Designing a small binder for proline iminopeptidase

A tyrosine sits on a surface loop of proline iminopeptidase, offering a binder both a flat ring to lean against and a hydroxyl for hydrogen bonding. Nearby lie a helix with hydrophobic and basic side chains, and further loops bearing a histidine and an arginine. This site was the target for a 94-residue minibinder. Every structure and every shift in binding described here came from computation, not from experiment.

Target sequence: MGYYIQVESEVKLFVEDLNPQSNDVIVFLHGWPGSHKLFEYQFNCLPKMGYRCIGIDQRGFGQSDKPVTGYDYDRLADDVSAVLCALDLDHVTLLGHSTGGAIAVRYMARYHQERVSRLVLCAAAAPSLIRRSYFPYGQTKETVEKIIQDTYEDRPNMLRGFGNLFFYQHITEAFSDWFFQLGLQAAGWATAEIAKTWLLEEELFEDLKRIHAPTLILHGIHDQVCYFPLAKAQQHAITNSILIPFRDSGHGLFYEEKDKFNQELMTFICGNNEAI

Starting binder: SAVRILAVLFGGWFFFDDEEDEEEFLEAAEEKLEEEFGEDWEAFLEVGEELDEDEEDITFSDLYDELFDAFDEEDLDFDEFYDAAFEEVTEFFR

Structure prediction before any mutation:
Amino acid sequence: MGYYIQVESEVKLFVEDLNPQSNDVIVFLHGWPGSHKLFEYQFNCLPKMGYRCIGIDQRGFGQSDKPVTGYDYDRLADDVSAVLCALDLDHVTLLGHSTGGAIAVRYMARYHQERVSRLVLCAAAAPSLIRRSYFPYGQTKETVEKIIQDTYEDRPNMLRGFGNLFFYQHITEAFSDWFFQLGLQAAGWATAEIAKTWLLEEELFEDLKRIHAPTLILHGIHDQVCYFPLAKAQQHAITNSILIPFRDSGHGLFYEEKDKFNQELMTFICGNNEAI
Amino acid sequence: SAVRILAVLFGGWFFFDDEEDEEEFLEAAEEKLEEEFGEDWEAFLEVGEELDEDEEDITFSDLYDELFDAFDEEDLDFDEFYDAAFEEVTEFFR
Repeated sequence: MGYYIQVESEVKLFVEDLNPQSNDVIVFLHGWPGSHKLFEYQFNCLPKMGYRCIGIDQRGFGQSDKPVTGYDYDRLADDVSAVLCALDLDHVTLLGHSTGGAIAVRYMARYHQERVSRLVLCAAAAPSLIRRSYFPYGQTKETVEKIIQDTYEDRPNMLRGFGNLFFYQHITEAFSDWFFQLGLQAAGWATAEIAKTWLLEEELFEDLKRIHAPTLILHGIHDQVCYFPLAKAQQHAITNSILIPFRDSGHGLFYEEKDKFNQELMTFICGNNEAI
Repeated sequence: SAVRILAVLFGGWFFFDDEEDEEEFLEAAEEKLEEEFGEDWEAFLEVGEELDEDEEDITFSDLYDELFDAFDEEDLDFDEFYDAAFEEVTEFFR
């Protein structure tokens, strides 16, 4: 059941909420440039297994409002807090994919893990999507600057190229077109502003160290967007974490190895019941 | 050949602005990995040489999967090797 939650005086976010009577809650934060619909194959399975599945469309994406500003990680994390508070949620599993993973990391640090009992990082863009003089694992600054430029010049073409990078396994033309359409739903300015946040943000390194909740890290070996060493950096920084590599996946592991993804997620949640 | 496999593995996830820095890193990393793994280091090299001989253009994803499978067949701990390599790269850039 879909509904809107106001997170700022002029900004409402779309929320897809499946199986709302369950107390076993998973909150899904999608990556750039998608929407909650990227998790279709989780939503096809996990509610039937007794989980409440809540997909949030980030500002600027999917069915949510598309404000001109507010694409830094602090504001994006505040949006997550507003949704969790509005729904009176506690002891949730917070799951973030790619940029949604970076937002989840900021949320855990900024809100001191409030309302969240378990964290799941899926191909997360943390501690840094770009390489830096002190962190060699990432995209070049120039690559991201080109994405920003291409977004302003011909965003549909940029999205097609990004889609080719996203998946390791073969996808059908129909699936590729569907994925492309999700990206087109995003605002062009939101697409560009998130990429600028990747360039500017350096505090995720310290944010990771503040995470004490049980954390599951799922990452495709063949990820060409968020390289696999990012998962190792997350594992090293988060003391209470487990890394499960996905050997037949790129960035789209939730689809490419959907059965393994769903099973590992359920096993993790069952093994890490809420603590008081 | 071992240096080449290490260059592909580490270069596939990051790059150096200077080829001299890359060579310096690879020599230091190989020396430390050899010291840490002892006899297992020779087994790691043998796996890398087999991949190099069989593939003219090996990609990182091919290298990772092939190393993982070969380590498993030889009862070698690939995760331990990978963690050590990751730490050497990370330390070099600190």

The binder's fourth helix faced the target's I221, H222 and R247, while its fifth lay across Y137 and the target helix running from F228 to H236. A binder loop added W13 and F14. Each design was compared with the template, meaning the best design so far. All changes are to the binder.

The first design combined S61N and Y82F, and it ranked lower. In the template, S61 on the fourth helix hydrogen-bonded to the target's H222, and Y82 on the fifth rested against F228 and K232. Asparagine is bulkier than serine, and phenylalanine lacks tyrosine's hydroxyl. The complex could not be modelled reliably, so the cause stayed unclear.

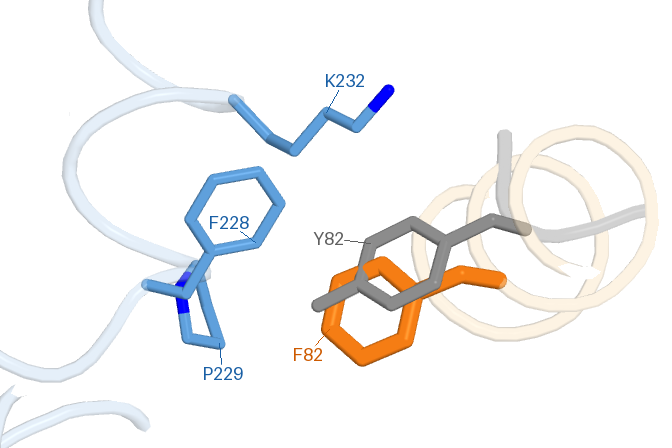
Y82F beside the target's F228, P229 and K232, with the old side chain gray, the new one orange and target residues blue. Each close-up shows one of several predicted models, with close polar atoms joined by dashes; the description keeps to bonds found in a majority of the models.

F15M, D65N, F86K and F93P together gave a large predicted loss, with no trustworthy binding geometry. The binder's F86 had nestled among the target's Y137, P229, K232, A233 and H236, where lysine would bring positive charge close to K232. D65N removed the charge behind a salt bridge to R247. Proline at 93 replaced a ring lying on P136 and could also disturb the helix. F15 had only grazed R131.

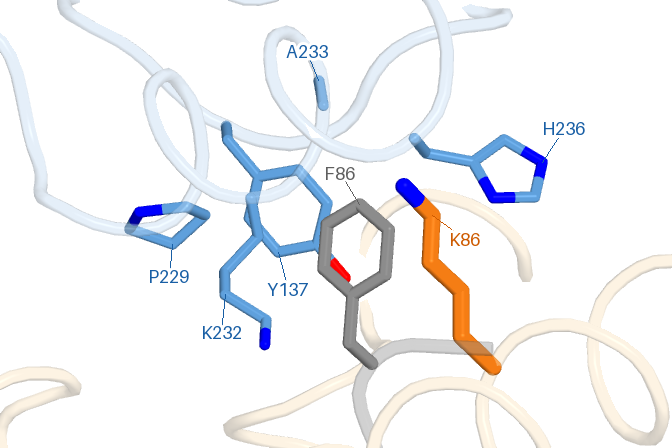
F86K among the target's Y137, P229, K232, A233 and H236.

F15P, Y64Q and F86W were strongly disfavored by the calculation. The binder's Y64 had covered the target's hydrophobic I221 and F228, and glutamine offered less nonpolar surface. Tryptophan may have been too large for the space F86 filled, and proline restricted the binder's loop. Without a dependable model, these remained guesses.

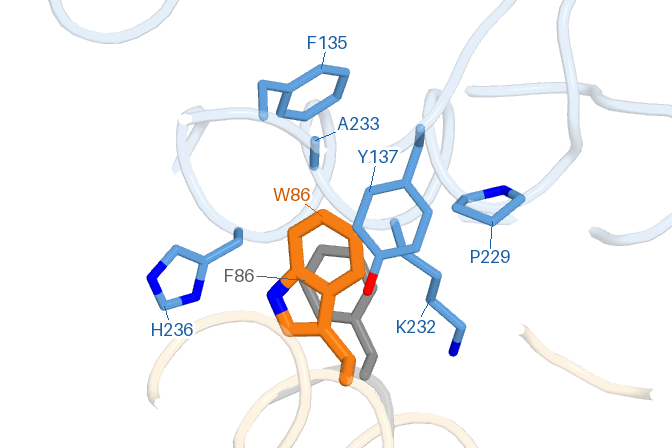
F86W with the target's F135, Y137, P229, K232, A233 and H236.

S61A with F68W left predicted binding about the same. Alanine lost the hydrogen bond to the target's H222 but still touched it, and tryptophan lay against R247 as phenylalanine had. The serine hydroxyl therefore seemed dispensable, and the template was kept.

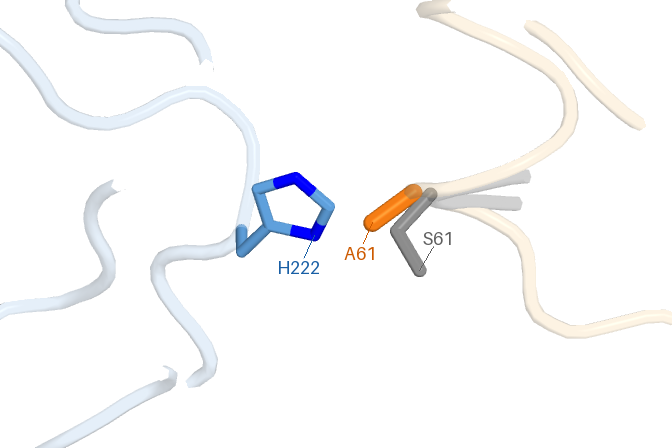
S61A next to the target's H222.

The combination of F60I, D65R and Y82I was predicted to diminish binding sharply. The binder's D65 had paired with R247 and hydrogen-bonded to H222, so arginine there would face a like charge. Isoleucine replaced both the Y82 ring against F228 and K232 and the F60 ring that brushed I221. Repulsion was a plausible cause, though no clear placement emerged to test it.

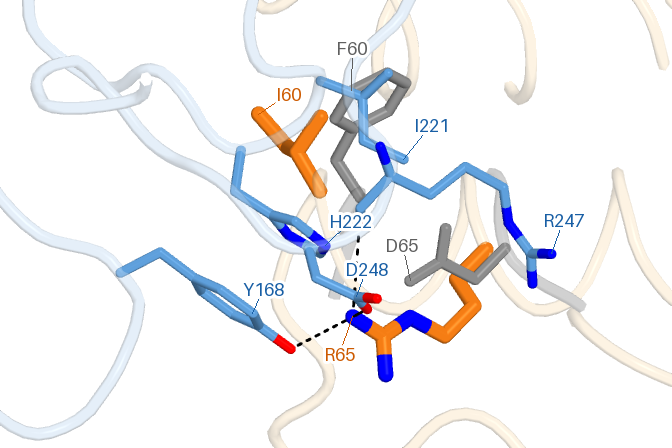
D65R and F60I near the target's Y168, I221, H222, R247 and D248.

Y64E, D69E and F93M ranked far lower and left the binder's position uncertain. Glutamate at 64 put a charge where a ring had met the target's I221 and F228, which may have been costly. D69E kept the charge that paired with R247 but lengthened its reach, and methionine replaced the flat face against P136 with a flexible chain.

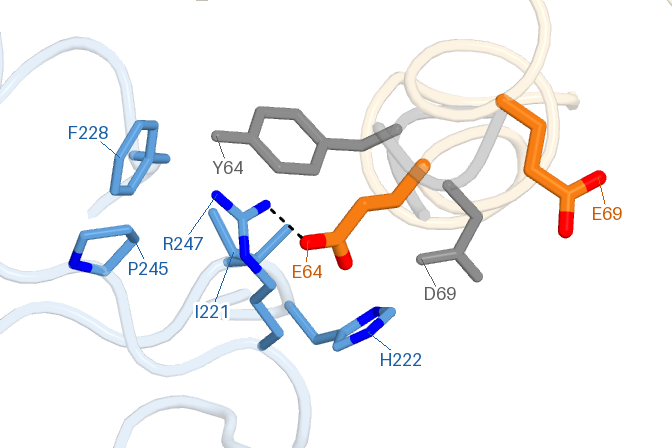
Y64E and D69E with the target's I221, H222, F228, P245 and R247.

With S61Q and Y82I, the design was expected to be a much weaker binder. It had no reliable docked structure. Glutamine may have crowded the target's H222, and isoleucine, branched near the backbone, may have fitted poorly where tyrosine had reached F228 and K232.

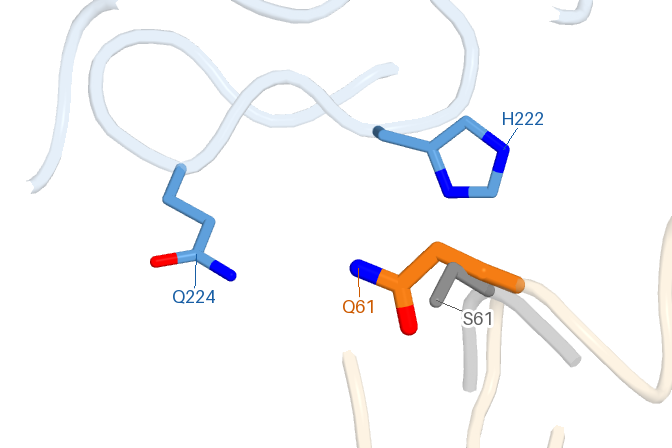
S61Q beside the target's H222 and Q224.

F15Q and Y82L made little difference to the ranking, so the template stayed. Glutamine skimmed the target's R131 just as phenylalanine had. Leucine lost the contact with F228 and kept only a light touch on K232. Position 82 apparently could do without a ring, which cautioned against blaming the earlier losses on removal of that tyrosine alone.

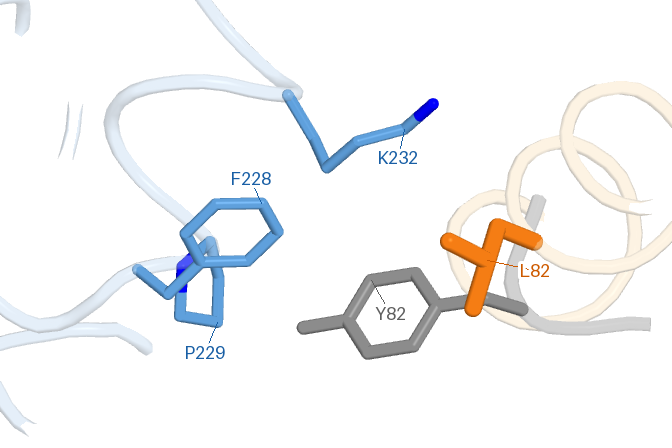
Y82L near the target's F228, P229 and K232.

A large predicted loss followed from Y64Q, D69Y, E87D and V89D. Tyrosine at 69 could not keep the salt bridge to the target's R247, and aspartate at 89 put a charge where valine had touched Y137. Glutamine again replaced the ring over I221 and F228, while E87D shortened the side chain against H236. The model was too uncertain to separate these effects.

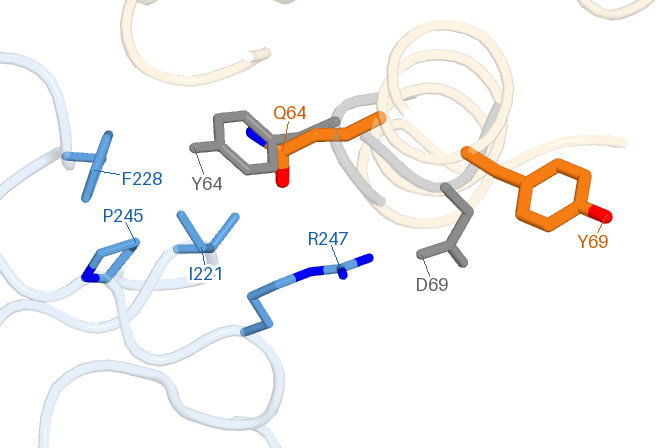
Y64Q and D69Y, laid onto the template's pose, with the target's I221, F228, P245 and R247.

S61A, Y64E and V89I were disfavored by the calculation, and the binder found no convincing placement. Alanine at 61 had been tolerated before, and isoleucine only modestly enlarged the hydrophobic group facing the target's Y137. Suspicion thus fell on the charge at 64, beside I221 and F228, although it was never tested alone.

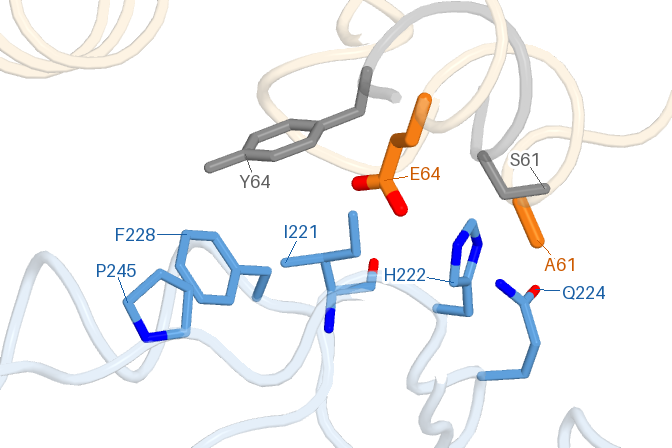
Y64E and S61A with the target's I221, H222, Q224, F228 and P245.

W13P, D72E, F78W and E87D gave a predicted gain. In the binder's loop, W13 had leaned on the target's Y227, whereas P13 hydrogen-bonded through its backbone to R131, perhaps because proline held the loop in a suitable shape. The shorter D87 turned a simple contact with H236 into a hydrogen bond, and the binder's D83 also gained one to H236. Positions 72 and 78 made no consistent target contact before or after. Credit could not be divided, and all four changes entered the new template.

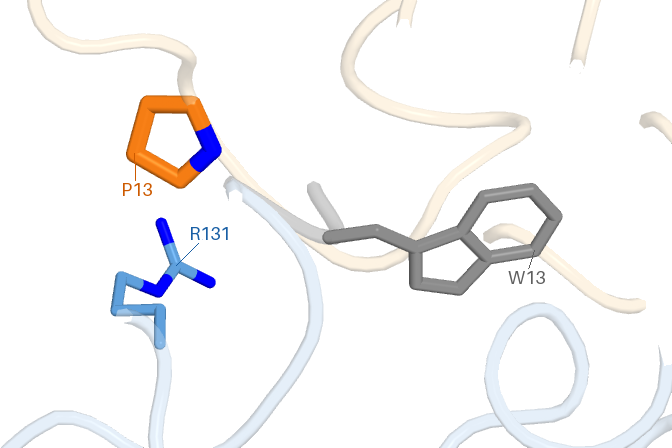
W13P near the target's R131, with the old binder laid onto the new pose.

D65I and F86W ranked far below this template, with no credible bound arrangement. Isoleucine could not maintain the salt bridge from 65 to the target's R247, and tryptophan again had to fit between Y137 and the target helix. Either could have accounted for the drop.

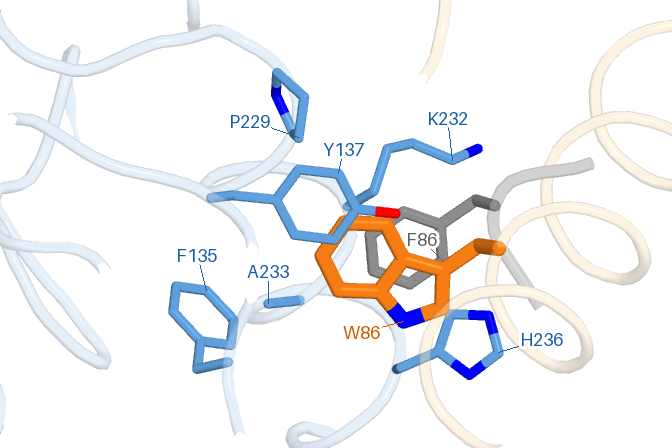
F86W amid the target's F135, Y137, P229, K232, A233 and H236.

G11R, F60E, D83E and F93N were predicted to diminish binding greatly. Arginine added bulk where glycine had just brushed the target's Y227. Polar side chains replaced F60, now against I221, and F93, against P136. D83E lengthened an acid that engaged both K232 and H236. Lost hydrophobic contact was one possible reason, but the complex was not resolved well enough to tell.

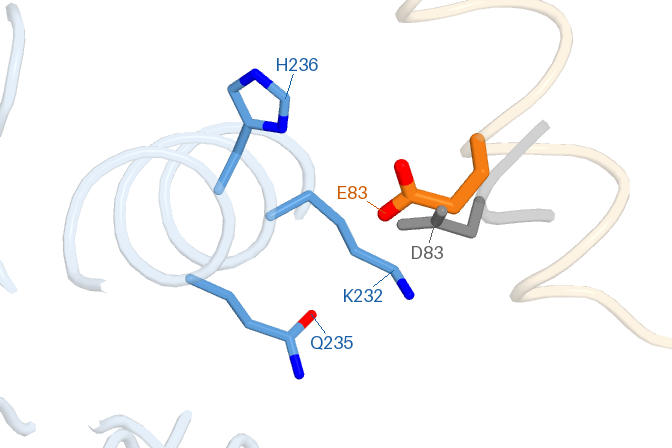
D83E beside the target's K232, Q235 and H236.

G12A, S61P and Y64Q were favored by the calculation. The binder's G12 had only skimmed R131, while alanine's methyl group settled against the target's Y227 and P229, and P13 now met Y227 too. Proline at 61, early in its helix where proline is more easily tolerated, gave up serine's hydrogen bond to H222 but contacted Y168, H222 and Q224. Q64 left I221 to touch and hydrogen-bond to H222. The binder's D65 gained hydrogen bonds to Y168 and H222 and lost its salt bridge to R247, and D83 lost its bond to H236.

All three changes were carried forward. Y64Q had appeared in two much weaker designs, so either its companions caused those predicted losses or glutamine needed this new setting.

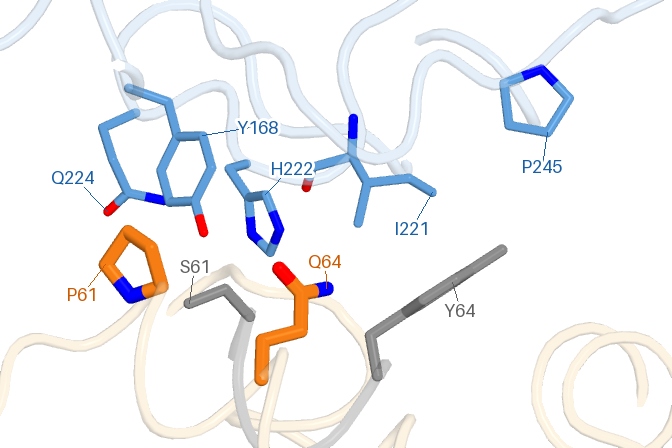
S61P and Y64Q with the target's Y168, I221, H222, Q224 and P245.

A12G, F86W and F93L produced a steep predicted loss and no dependable model. Glycine removed the methyl group against the target's Y227 and P229, and leucine replaced a ring that by then met Y134 and P136. Tryptophan at 86, facing Y137 and the target helix, had now accompanied three large losses, which suggested limited room without isolating the cause.

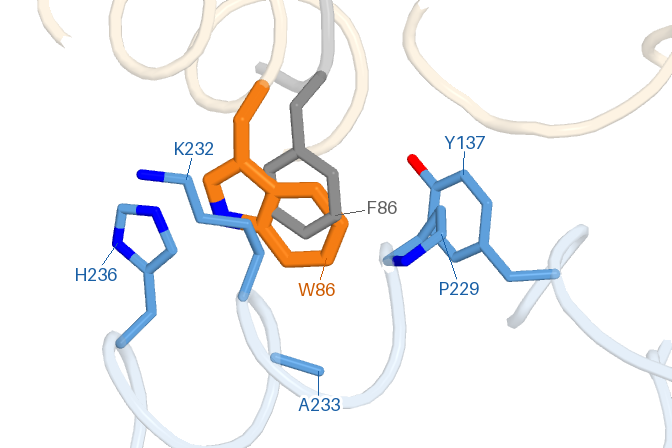
F86W against the target's Y137, P229, K232, A233 and H236.

A2L and F10M, both in the binder's first helix, were predicted to boost binding and joined the template. Position 2 had no lasting target contact either way. F10 had touched the target's Y137 and P229, while methionine kept just Y137. The contacts did not explain the gain.

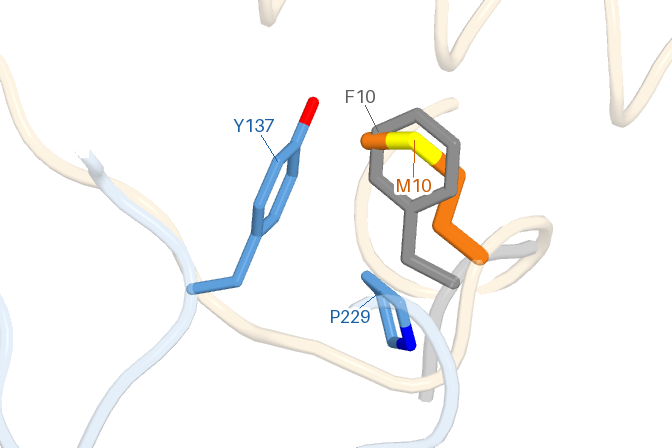
F10M next to the target's Y137 and P229.

F68L with E74N ranked higher and became the template. Phenylalanine at 68 had lain against the target's R247, and leucine reached I221 as well, a natural partner for an aliphatic side chain. Position 74 stayed clear of the target. The binder's Q64 gained a hydrogen bond to the I221 backbone, and D69 formed a salt bridge with R247. D65 lost its bonds to Y168 and H222 and came near the like-charged D248. The smaller leucine may have let the helix settle differently.

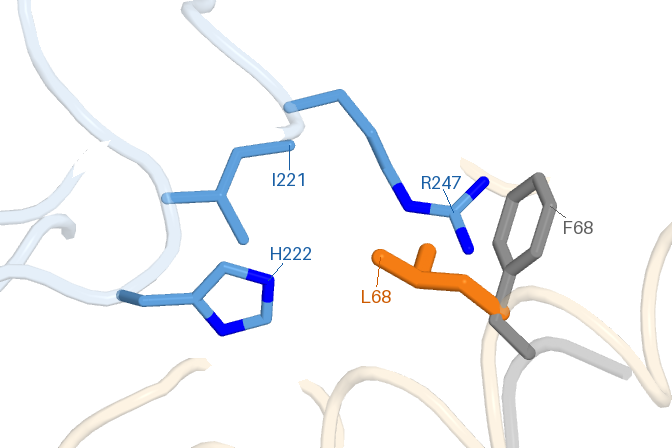
F68L with the target's I221, H222 and R247.

That design was the best overall. It ranked far above the start and had a confidently modelled interface, carrying A2L, F10M, G12A, W13P, S61P, Y64Q, F68L, D72E, E74N, F78W and E87D.

Final binder: SLVRILAVLMGAPFFFDDEEDEEEFLEAAEEKLEEEFGEDWEAFLEVGEELDEDEEDITFPDLQDELLDAFEENDLDWDEFYDAAFDEVTEFFR

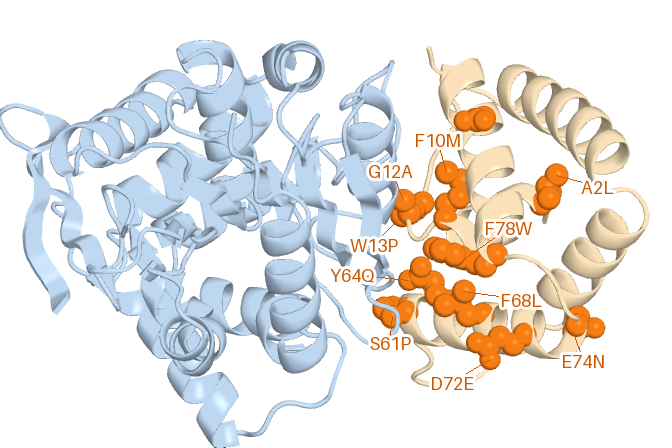
The whole final complex, with the target pale blue, the binder pale orange and side chains that differ from the start as orange spheres.

Some contacts in the final model differed from those seen when the changes were introduced. The binder's W78 lay against I221 and F228, M10 touched P229 as well as Y137, and E72 joined D65 and D69 in salt bridges to R247.

For this target, the predictions favored a nonpolar surface around Y137, with phenylalanine at binder position 86 supported by M10 and V89, a hydrogen-bonding T90, and the F93 ring on P136. They favored compact alanine and proline at 12 and 13 by Y227, proline at 61 and a neutral amide at 64 by H222, and hydrophobic side chains at 68 and 78 by I221. Acids suited 65, 69 and 72 opposite R247, and 83 opposite K232, while 15 and 82 allowed some latitude. The calculation disfavored designs that put tryptophan or lysine at 86, removed the acid at 65, placed an acid at 60, 64 or 89, or replaced F93. Each of those changes came with others, so these warnings rest on combinations.